Side-chain choices for a nanobody against a DUF3846 domain

This site mixes exposed aromatic and aliphatic side chains with acidic loops, so a binder has to cover greasy surface without stranding carboxylates or backbone groups away from water. The target is a DUF3846 domain-containing protein from Bacillota, possibly just one domain of it, and the binder is a nanobody. All structures and binding effects here are computed predictions, and none should be taken as an experimental result.

Target sequence: MKDDNKIRVLKIEPGKMPYEKEMVNDLEGIQAEVGGFFECVYLEDGCIAVVNEEGKLNGMELNRRIGNDIIAGPFFICGDSEDGEFVSLTDVECEKYMGEFKGIPEFSGDEPEAQPRMTFISFKY

Starting nanobody: EVQLLESGGGEVQPGGSLRLSCAASGFILRYYLISWYRQAPGKQREWVSEIYPGLFTRYAESVKGRFTISRDNAKNTLYLQMSSLRAEDTAVYYCAKTRRAGGELVVDHWGQGTLVTVKP

Predicted starting complex, target first:
Amino acid sequence: MKDDNKIRVLKIEPGKMPYEKEMVNDLEGIQAEVGGFFECVYLEDGCIAVVNEEGKLNGMELNRRIGNDIIAGPFFICGDSEDGEFVSLTDVECEKYMGEFKGIPEFSGDEPEAQPRMTFISFKY
Amino acid sequence: EVQLLESGGGEVQPGGSLRLSCAASGFILRYYLISWYRQAPGKQREWVSEIYPGLFTRYAESVKGRFTISRDNAKNTLYLQMSSLRAEDTAVYYCAKTRRAGGELVVDHWGQGTLVTVKP
């Protein structure tokens, strides 16, 4: 099979300017980009941020604020198709989110949103 | 508030098919790891299948090739299409909003369950 499962995303790492890259659009590829298991944060216009769901618990560096949360660790932005697939960003979307995330914030570590959200570690099943 | 409501259970002959549904409210289903579990009488609840954001899926070996997990994003609804059903598939089936913590699968919310009975 050809290498046709690649998508263009905007990668955002702690302390760095965002940049465009291609990534492999499968479970292992996504986990490699965010450093573990992931969840999605809905953005506007059918775009999503794919973030490490345990970034704060794992002690990853604080990266950027999205909405009323602070994201820890590397993440990327991609498109979200009507079918729920991750898809490439358009040029307009890349430019929009490049502008939105180009600032590199400083975090004190004391922000309420910087703390891990501890849910009850519950049942094996 | 988060709610998960399963439906579609019933009685079926061996070799038959059923489609289970799980209607979600209070969150956007496609942004989370969502799973099906089942619990047979007298047994512990066991993982059956999961679907990730981006439509990536996994299945327990015992159901692979017979069950298909899917979702309808417009309806915020998860499905489990079950075919080639066997007596050992008899169980209460639950959908669950899940996540991983330290490599362990954790259930944040359970549905109420729907009973599937495969008659001998």

Numbering runs sequentially along each chain and follows no antibody scheme. Each variant is made from, and compared with, the best design so far, and edited residues always belong to the binder.

Variant 1 changes tyrosine 31 to arginine and alanine 101 to arginine, and the modelled interface improves greatly. In CDR1, Tyr31 lies against the target's Cys40, Tyr42 and Ile48 and makes a backbone hydrogen bond with Cys40, whereas Arg31 keeps only Tyr42. In CDR3, position 101 trades a backbone hydrogen bond to target Glu54 for packing against it, and elsewhere binder Phe56 gains target Leu27. Added positive charge may suit this acidic surface, but neither edit can take the credit alone. Both are carried forward.

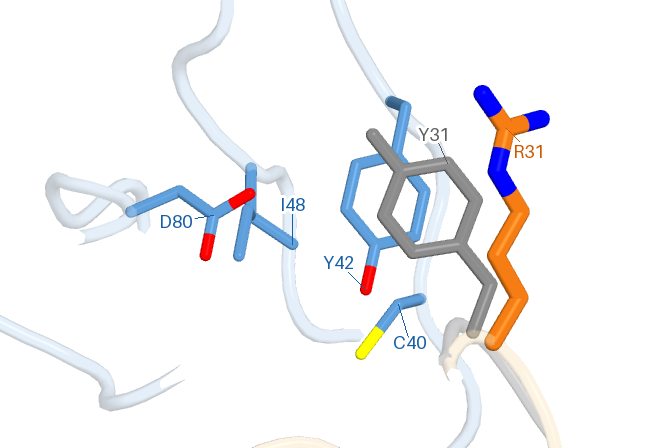
Tyrosine 31 to arginine, with the old side chain in gray, the new one in orange, and target Cys40, Tyr42, Ile48 and Asp80 in blue. The close-ups each come from a single predicted structure, whose polar contacts are dashed; the text goes by what most predictions agree on, which may be fewer bonds.

Variant 2, phenylalanine 56 to leucine, is predicted to bind worse. This CDR2 ring spreads across the target's Asn25, Asp26, Leu27, Ile30 and Phe86, while leucine reaches only Asp26 and Leu27. Leucine is still hydrophobic, but it probably lacks the breadth to cover the patch. Phe56 stays.

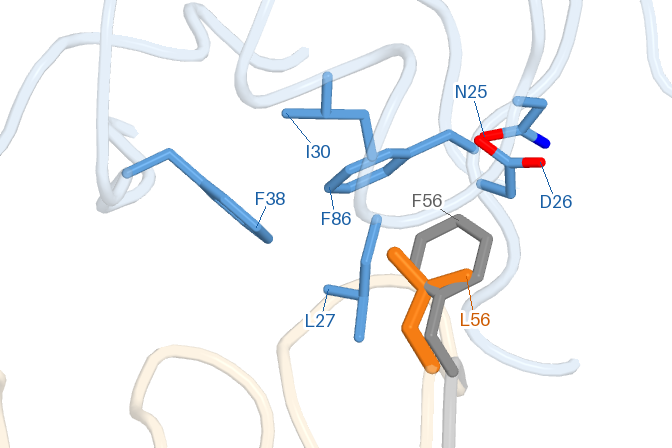
Phenylalanine 56 to leucine, beside target Asp26, Leu27, Ile30 and Phe86.

Variant 3 combines arginine 31 to tryptophan with glycine 102 to asparagine, and the predicted effect is strongly negative. Trp31 rests on target Tyr42 as arginine does, but carries no charge. In CDR3, Gly102 makes a backbone hydrogen bond to target Glu54, which Asn102 only grazes. Either loss could matter, and neither edit is kept.

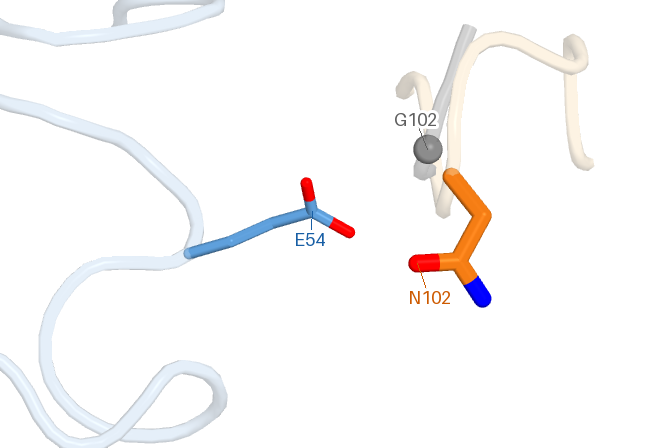
Glycine 102 to asparagine, next to target Glu54.

Variant 4 changes glycine 54 to alanine, and the modelled interface deteriorates sharply. Gly54, in CDR2, hydrogen bonds backbone to backbone with target Gly84. With alanine, the nanobody cannot be placed reliably, so its new contacts are unknown. Such a close approach of main chains may leave no room even for a methyl group.

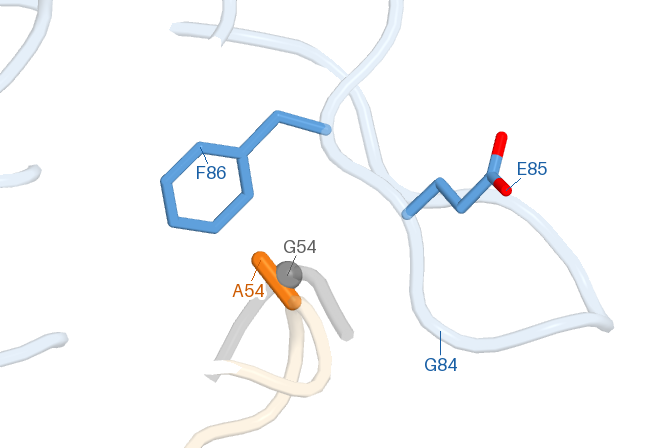
Glycine 54 to alanine, near target Gly84, Glu85 and Phe86.

Variant 5, arginine 100 to tyrosine, is predicted to bind more tightly. Both residues at this CDR3 position lean on target Phe37 and make a backbone hydrogen bond to target Glu53, so the contacts alone do not explain the gain. One plausible reading is that an aromatic ring fits Phe37 better than a flexible, charged chain does. Tyr100 is carried forward.

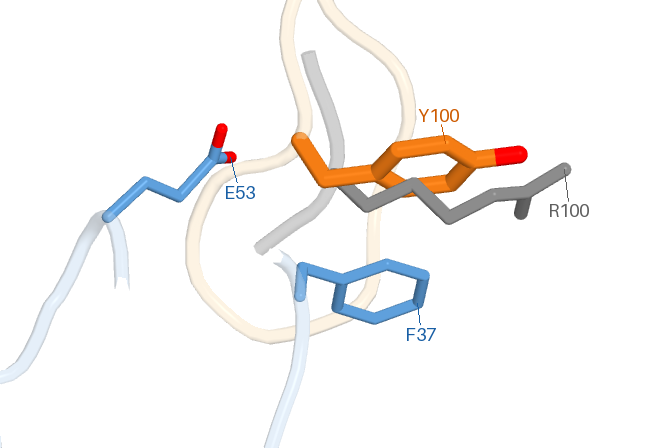
Arginine 100 to tyrosine, with target Phe37 and Glu53.

Variant 6 changes tyrosine 52 to tryptophan, which is predicted to be advantageous. Tyr52, in CDR2, sits against the target's Leu27 and Phe38, and tryptophan keeps both while extending to Phe37. The larger indole probably buries more of this hydrophobic surface, including a residue that binder Tyr100 also touches. Trp52 joins the best design so far.

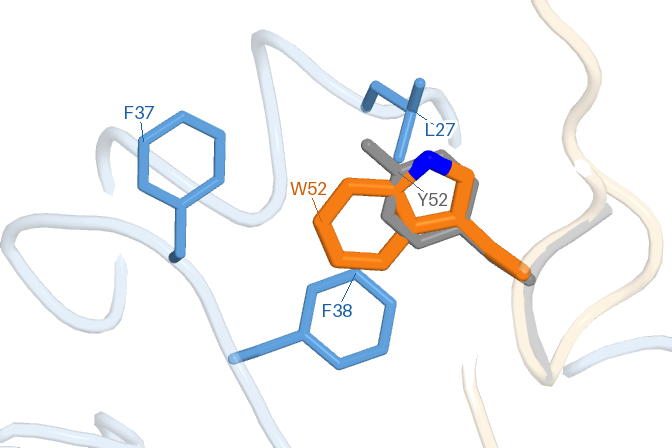
Tyrosine 52 to tryptophan, among target Leu27, Phe37 and Phe38.

Variant 7, glycine 54 to valine, is predicted to bind far worse. Where glycine bonds to the backbone of target Gly84, valine yields no dependable model of the complex. As with alanine, the side chain may crowd the target or disfavor a loop shape that glycine adopts easily.

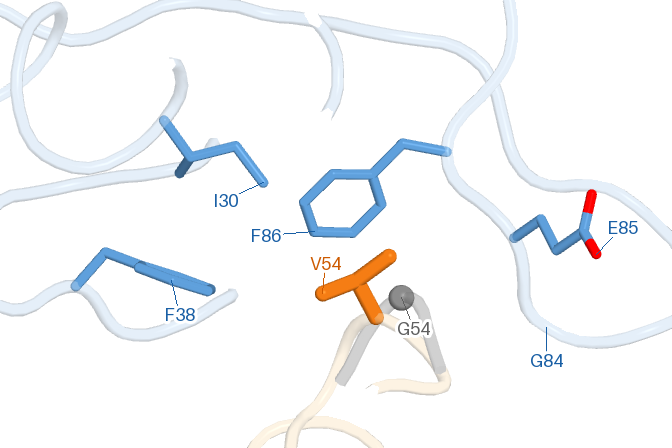
Glycine 54 to valine, near target Phe38, Gly84, Glu85 and Phe86.

Variant 8 changes phenylalanine 56 to asparagine and is predicted to be severely damaging. The binding geometry becomes too uncertain to assign contacts. A small polar amide is presumably a poor substitute for a ring lying against the target's Leu27, Ile30 and Phe86, since it covers less area and costs more to remove from water.

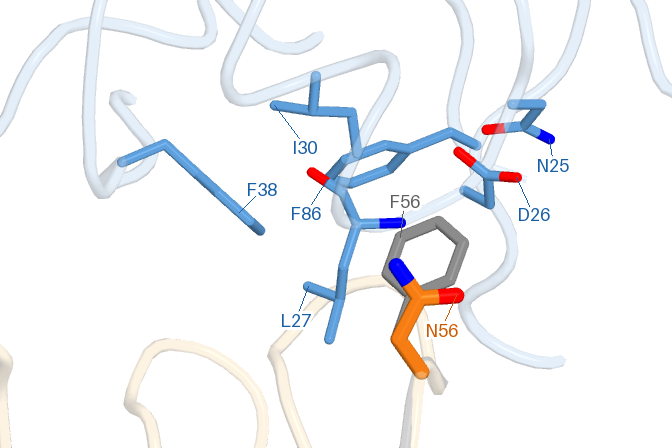
Phenylalanine 56 to asparagine, laid onto the earlier design's pose, with target Leu27, Ile30 and Phe86.

Variant 9 pairs leucine 55 to histidine with arginine 101 to phenylalanine, and it is predicted to bind more weakly. Leu55, in CDR2, rests on the target's Gly84 and Glu85, while histidine only brushes these and Asp83. Arg101 by now has just glancing contact with target Glu54 and Leu57, and Phe101 merely skims Glu54. Binder Pro53 also loses target Phe38. Looser CDR2 packing or the lost charge could be responsible, and both edits are dropped.

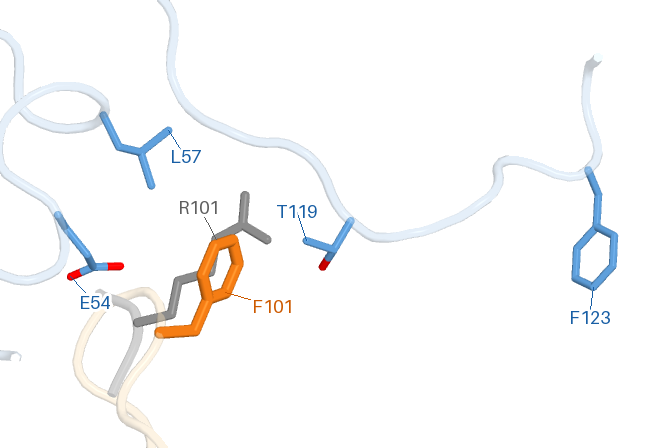
Arginine 101 to phenylalanine, with target Glu54, Leu57, Thr119 and Phe123.

Variant 10 changes arginine 30 to glutamate and leucine 55 to asparagine, and the modelled interface deteriorates. Arg30, in CDR1, forms a salt bridge with target Asp80, and glutamate puts a like charge there instead. Asn55 keeps contact with target Glu85 and hydrogen bonds to the backbone of target Asp83, but binder Pro53 again loses target Phe38. Repulsion is a likely contributor, though it cannot be separated from the CDR2 edit.

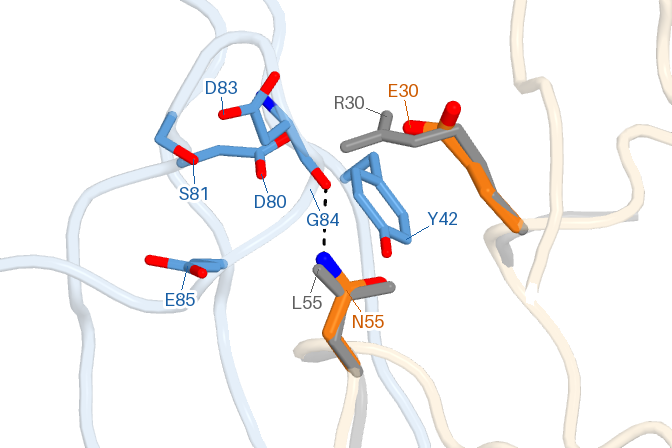
Leucine 55 to asparagine and arginine 30 to glutamate, with target Asp80, Asp83, Gly84 and Glu85.

For variant 11, leucine 55 to glycine, the predicted effect is negative. Packing against the target's Gly84 and Glu85 dwindles to a faint touch on Gly84. Binder Arg71 gains a hydrogen bond to the backbone of that glycine, which apparently does not make up for the missing side chain. Leu55 remains.

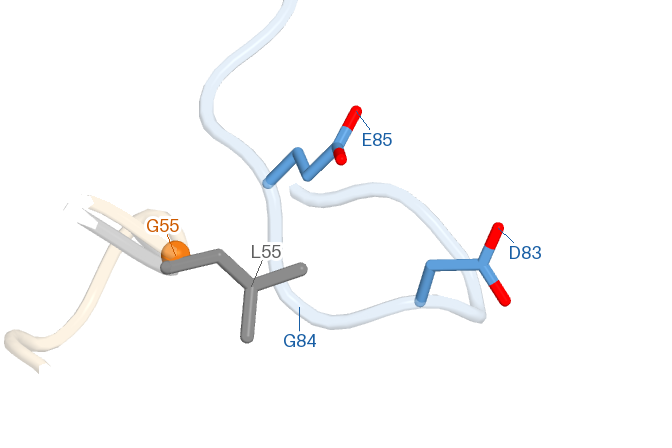
Leucine 55 to glycine, beside target Asp83, Gly84 and Glu85.

Variant 12 combines phenylalanine 56 to leucine with glycine 103 to tyrosine and is predicted to bind much more weakly. Leu56 here meets the target's Asp26, Leu27, Phe38 and Phe86, giving up Asn25 and Ile30. In CDR3, Gly103 lightly touches target Phe37 and Glu54, and tyrosine only grazes Phe37 despite its bulk. The drop exceeds that for Leu56 alone, which hints at a cost from Tyr103, but the surrounding design has also changed since then.

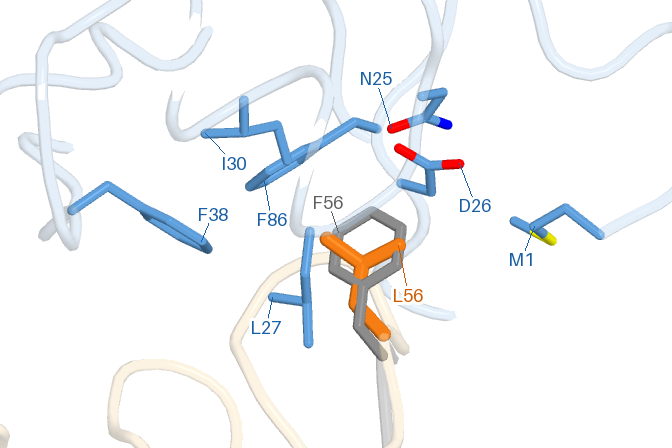
Phenylalanine 56 to leucine, with target Asp26, Leu27, Phe38 and Phe86.

Variant 13 changes phenylalanine 56 to isoleucine and glycine 102 to tyrosine, and the modelled interface deteriorates greatly. Of the ring's target partners, Ile56 retains only Leu27 and Ile30. Tyr102 preserves the backbone hydrogen bond to target Glu54 and adds contact with target Leu57, while binder Leu55 loses target Gly84. Reduced coverage at position 56 fits the earlier variants, although the tyrosine may share the blame.

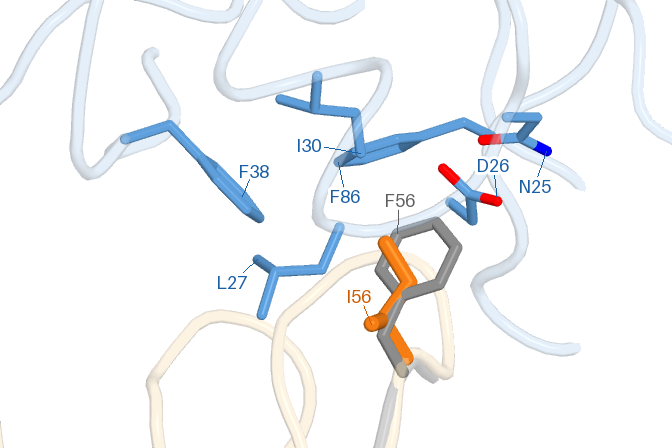
Phenylalanine 56 to isoleucine, near target Asn25, Leu27, Ile30 and Phe86.

Variant 14, tryptophan 52 to leucine, is predicted to be highly damaging. Leucine holds on to target Phe38 but no longer reaches Leu27 or Phe37. Together with the tyrosine comparison, this suggests that the position needs a wide, flat side chain to span the patch, and that hydrophobicity alone is not enough.

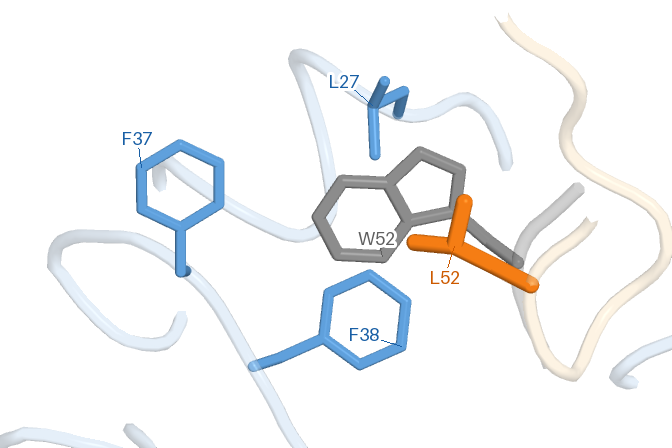
Tryptophan 52 to leucine, with target Leu27, Phe37 and Phe38.

Variant 15 pairs tryptophan 52 to tyrosine with phenylalanine 56 to valine, and it is predicted to bind far worse. No trustworthy arrangement of the complex emerges. The first edit undoes an earlier gain, and both shrink side chains that meet target Leu27, so lost hydrophobic coverage is a reasonable guess. Trp52 and Phe56 are retained.

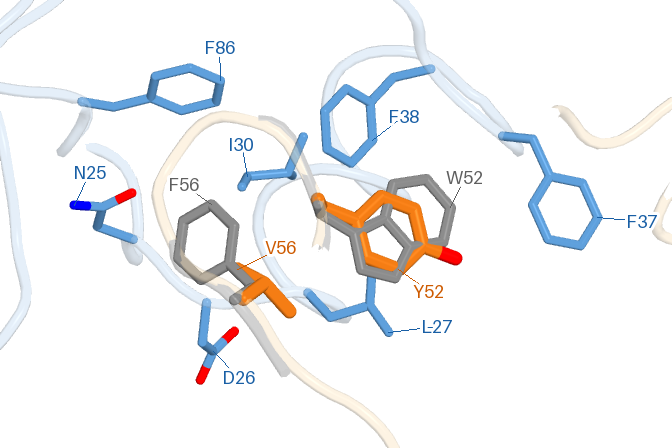
Phenylalanine 56 to valine and tryptophan 52 to tyrosine, with target Leu27, Ile30, Phe37, Phe38 and Phe86.

Variant 16 changes arginine 31 to valine, with a strongly negative predicted effect. Valine keeps target Tyr42 and adds Cys40, and binder Arg30 gains a hydrogen bond to Tyr42. These contacts do not account for the decline. Arg31 may contribute through longer-range attraction to the acidic target, even though it shows no salt bridge.

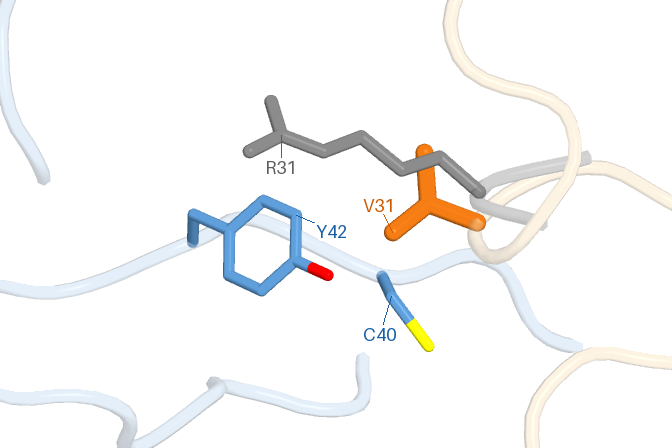
Arginine 31 to valine, beside target Cys40 and Tyr42.

Variant 17, arginine 31 to isoleucine, is predicted to bind more weakly. Isoleucine also adds target Cys40 to the Tyr42 contact. The binder's Ile28 and Arg30 now lean on Tyr42 too, with Arg30 hydrogen bonding to it. This extra packing may be why the loss is smaller than with valine, yet arginine still ranks higher and stays.

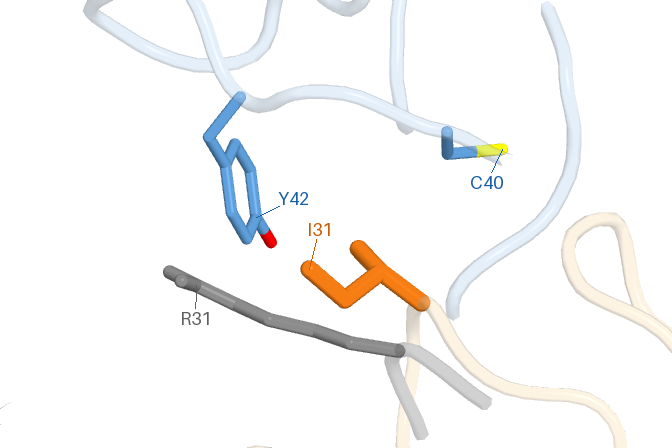
Arginine 31 to isoleucine, beside target Cys40 and Tyr42.

Variant 18 changes glycine 54 to tyrosine, and the modelled interface deteriorates severely. Glycine's backbone pairing with target Gly84 gives way to a complex too uncertain to interpret. Small, branched and aromatic replacements all fare badly, which suggests that the difficulty lies in having a side chain here at all.

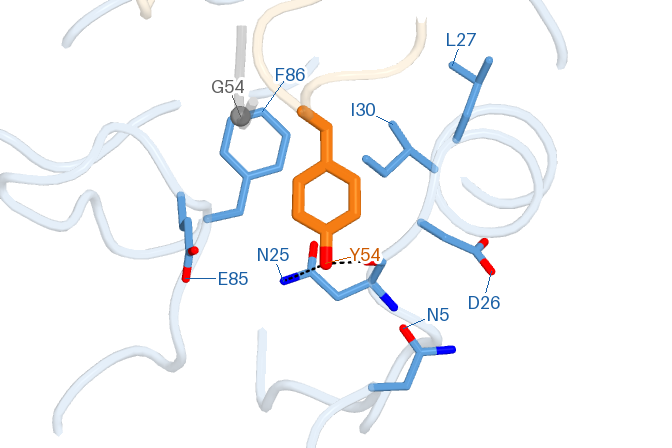
Glycine 54 to tyrosine, with target Asn25, Leu27, Ile30, Glu85 and Phe86.

The best design overall is variant 6, which is predicted to bind far better than the start. It carries tyrosine 31 to arginine, tyrosine 52 to tryptophan, arginine 100 to tyrosine and alanine 101 to arginine, and its interface is modelled with confidence.

Final nanobody: EVQLLESGGGEVQPGGSLRLSCAASGFILRRYLISWYRQAPGKQREWVSEIWPGLFTRYAESVKGRFTISRDNAKNTLYLQMSSLRAEDTAVYYCAKTRYRGGELVVDHWGQGTLVTVKP

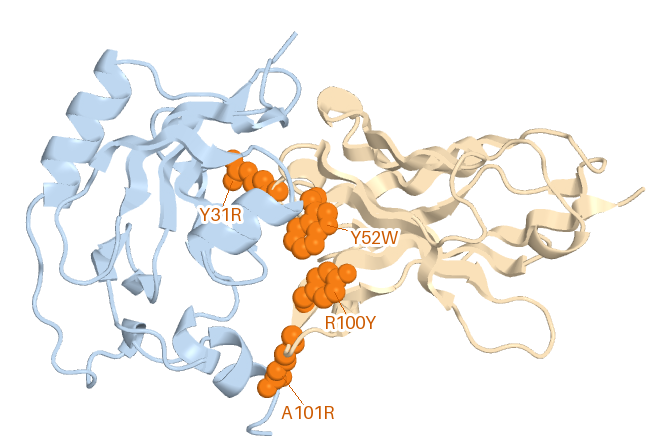
The whole final complex, with the target in pale blue, the binder in pale orange and the side chains that differ from the start as orange spheres.

The predictions favor a binder whose CDR2 covers the target's hydrophobic surface with broad aromatic rings: tryptophan at 52 over target Leu27, Phe37 and Phe38, and phenylalanine at 56 over target Leu27, Ile30 and Phe86. Between them, they favor glycine at 54 for the backbone bond to target Gly84 and leucine at 55 against the same loop. Binder Pro53 meets target Phe38, Cys40 and Phe86, and binder Arg58 meets target Leu27, though no variant tests either.

Around that core, the models prefer tyrosine to arginine at 100, beside target Phe37, and arginine to branched hydrophobic residues at 31. Arg30, paired with target Asp80, and Gly102, bonded to target Glu54, look worth keeping, as do Arg101 and Gly103, but the evidence for these comes only from combined edits. The predictions argue against any side chain at 54, smaller or polar residues at 52 and 56, and removing positive charge from CDR1, even when the replacement makes more contacts.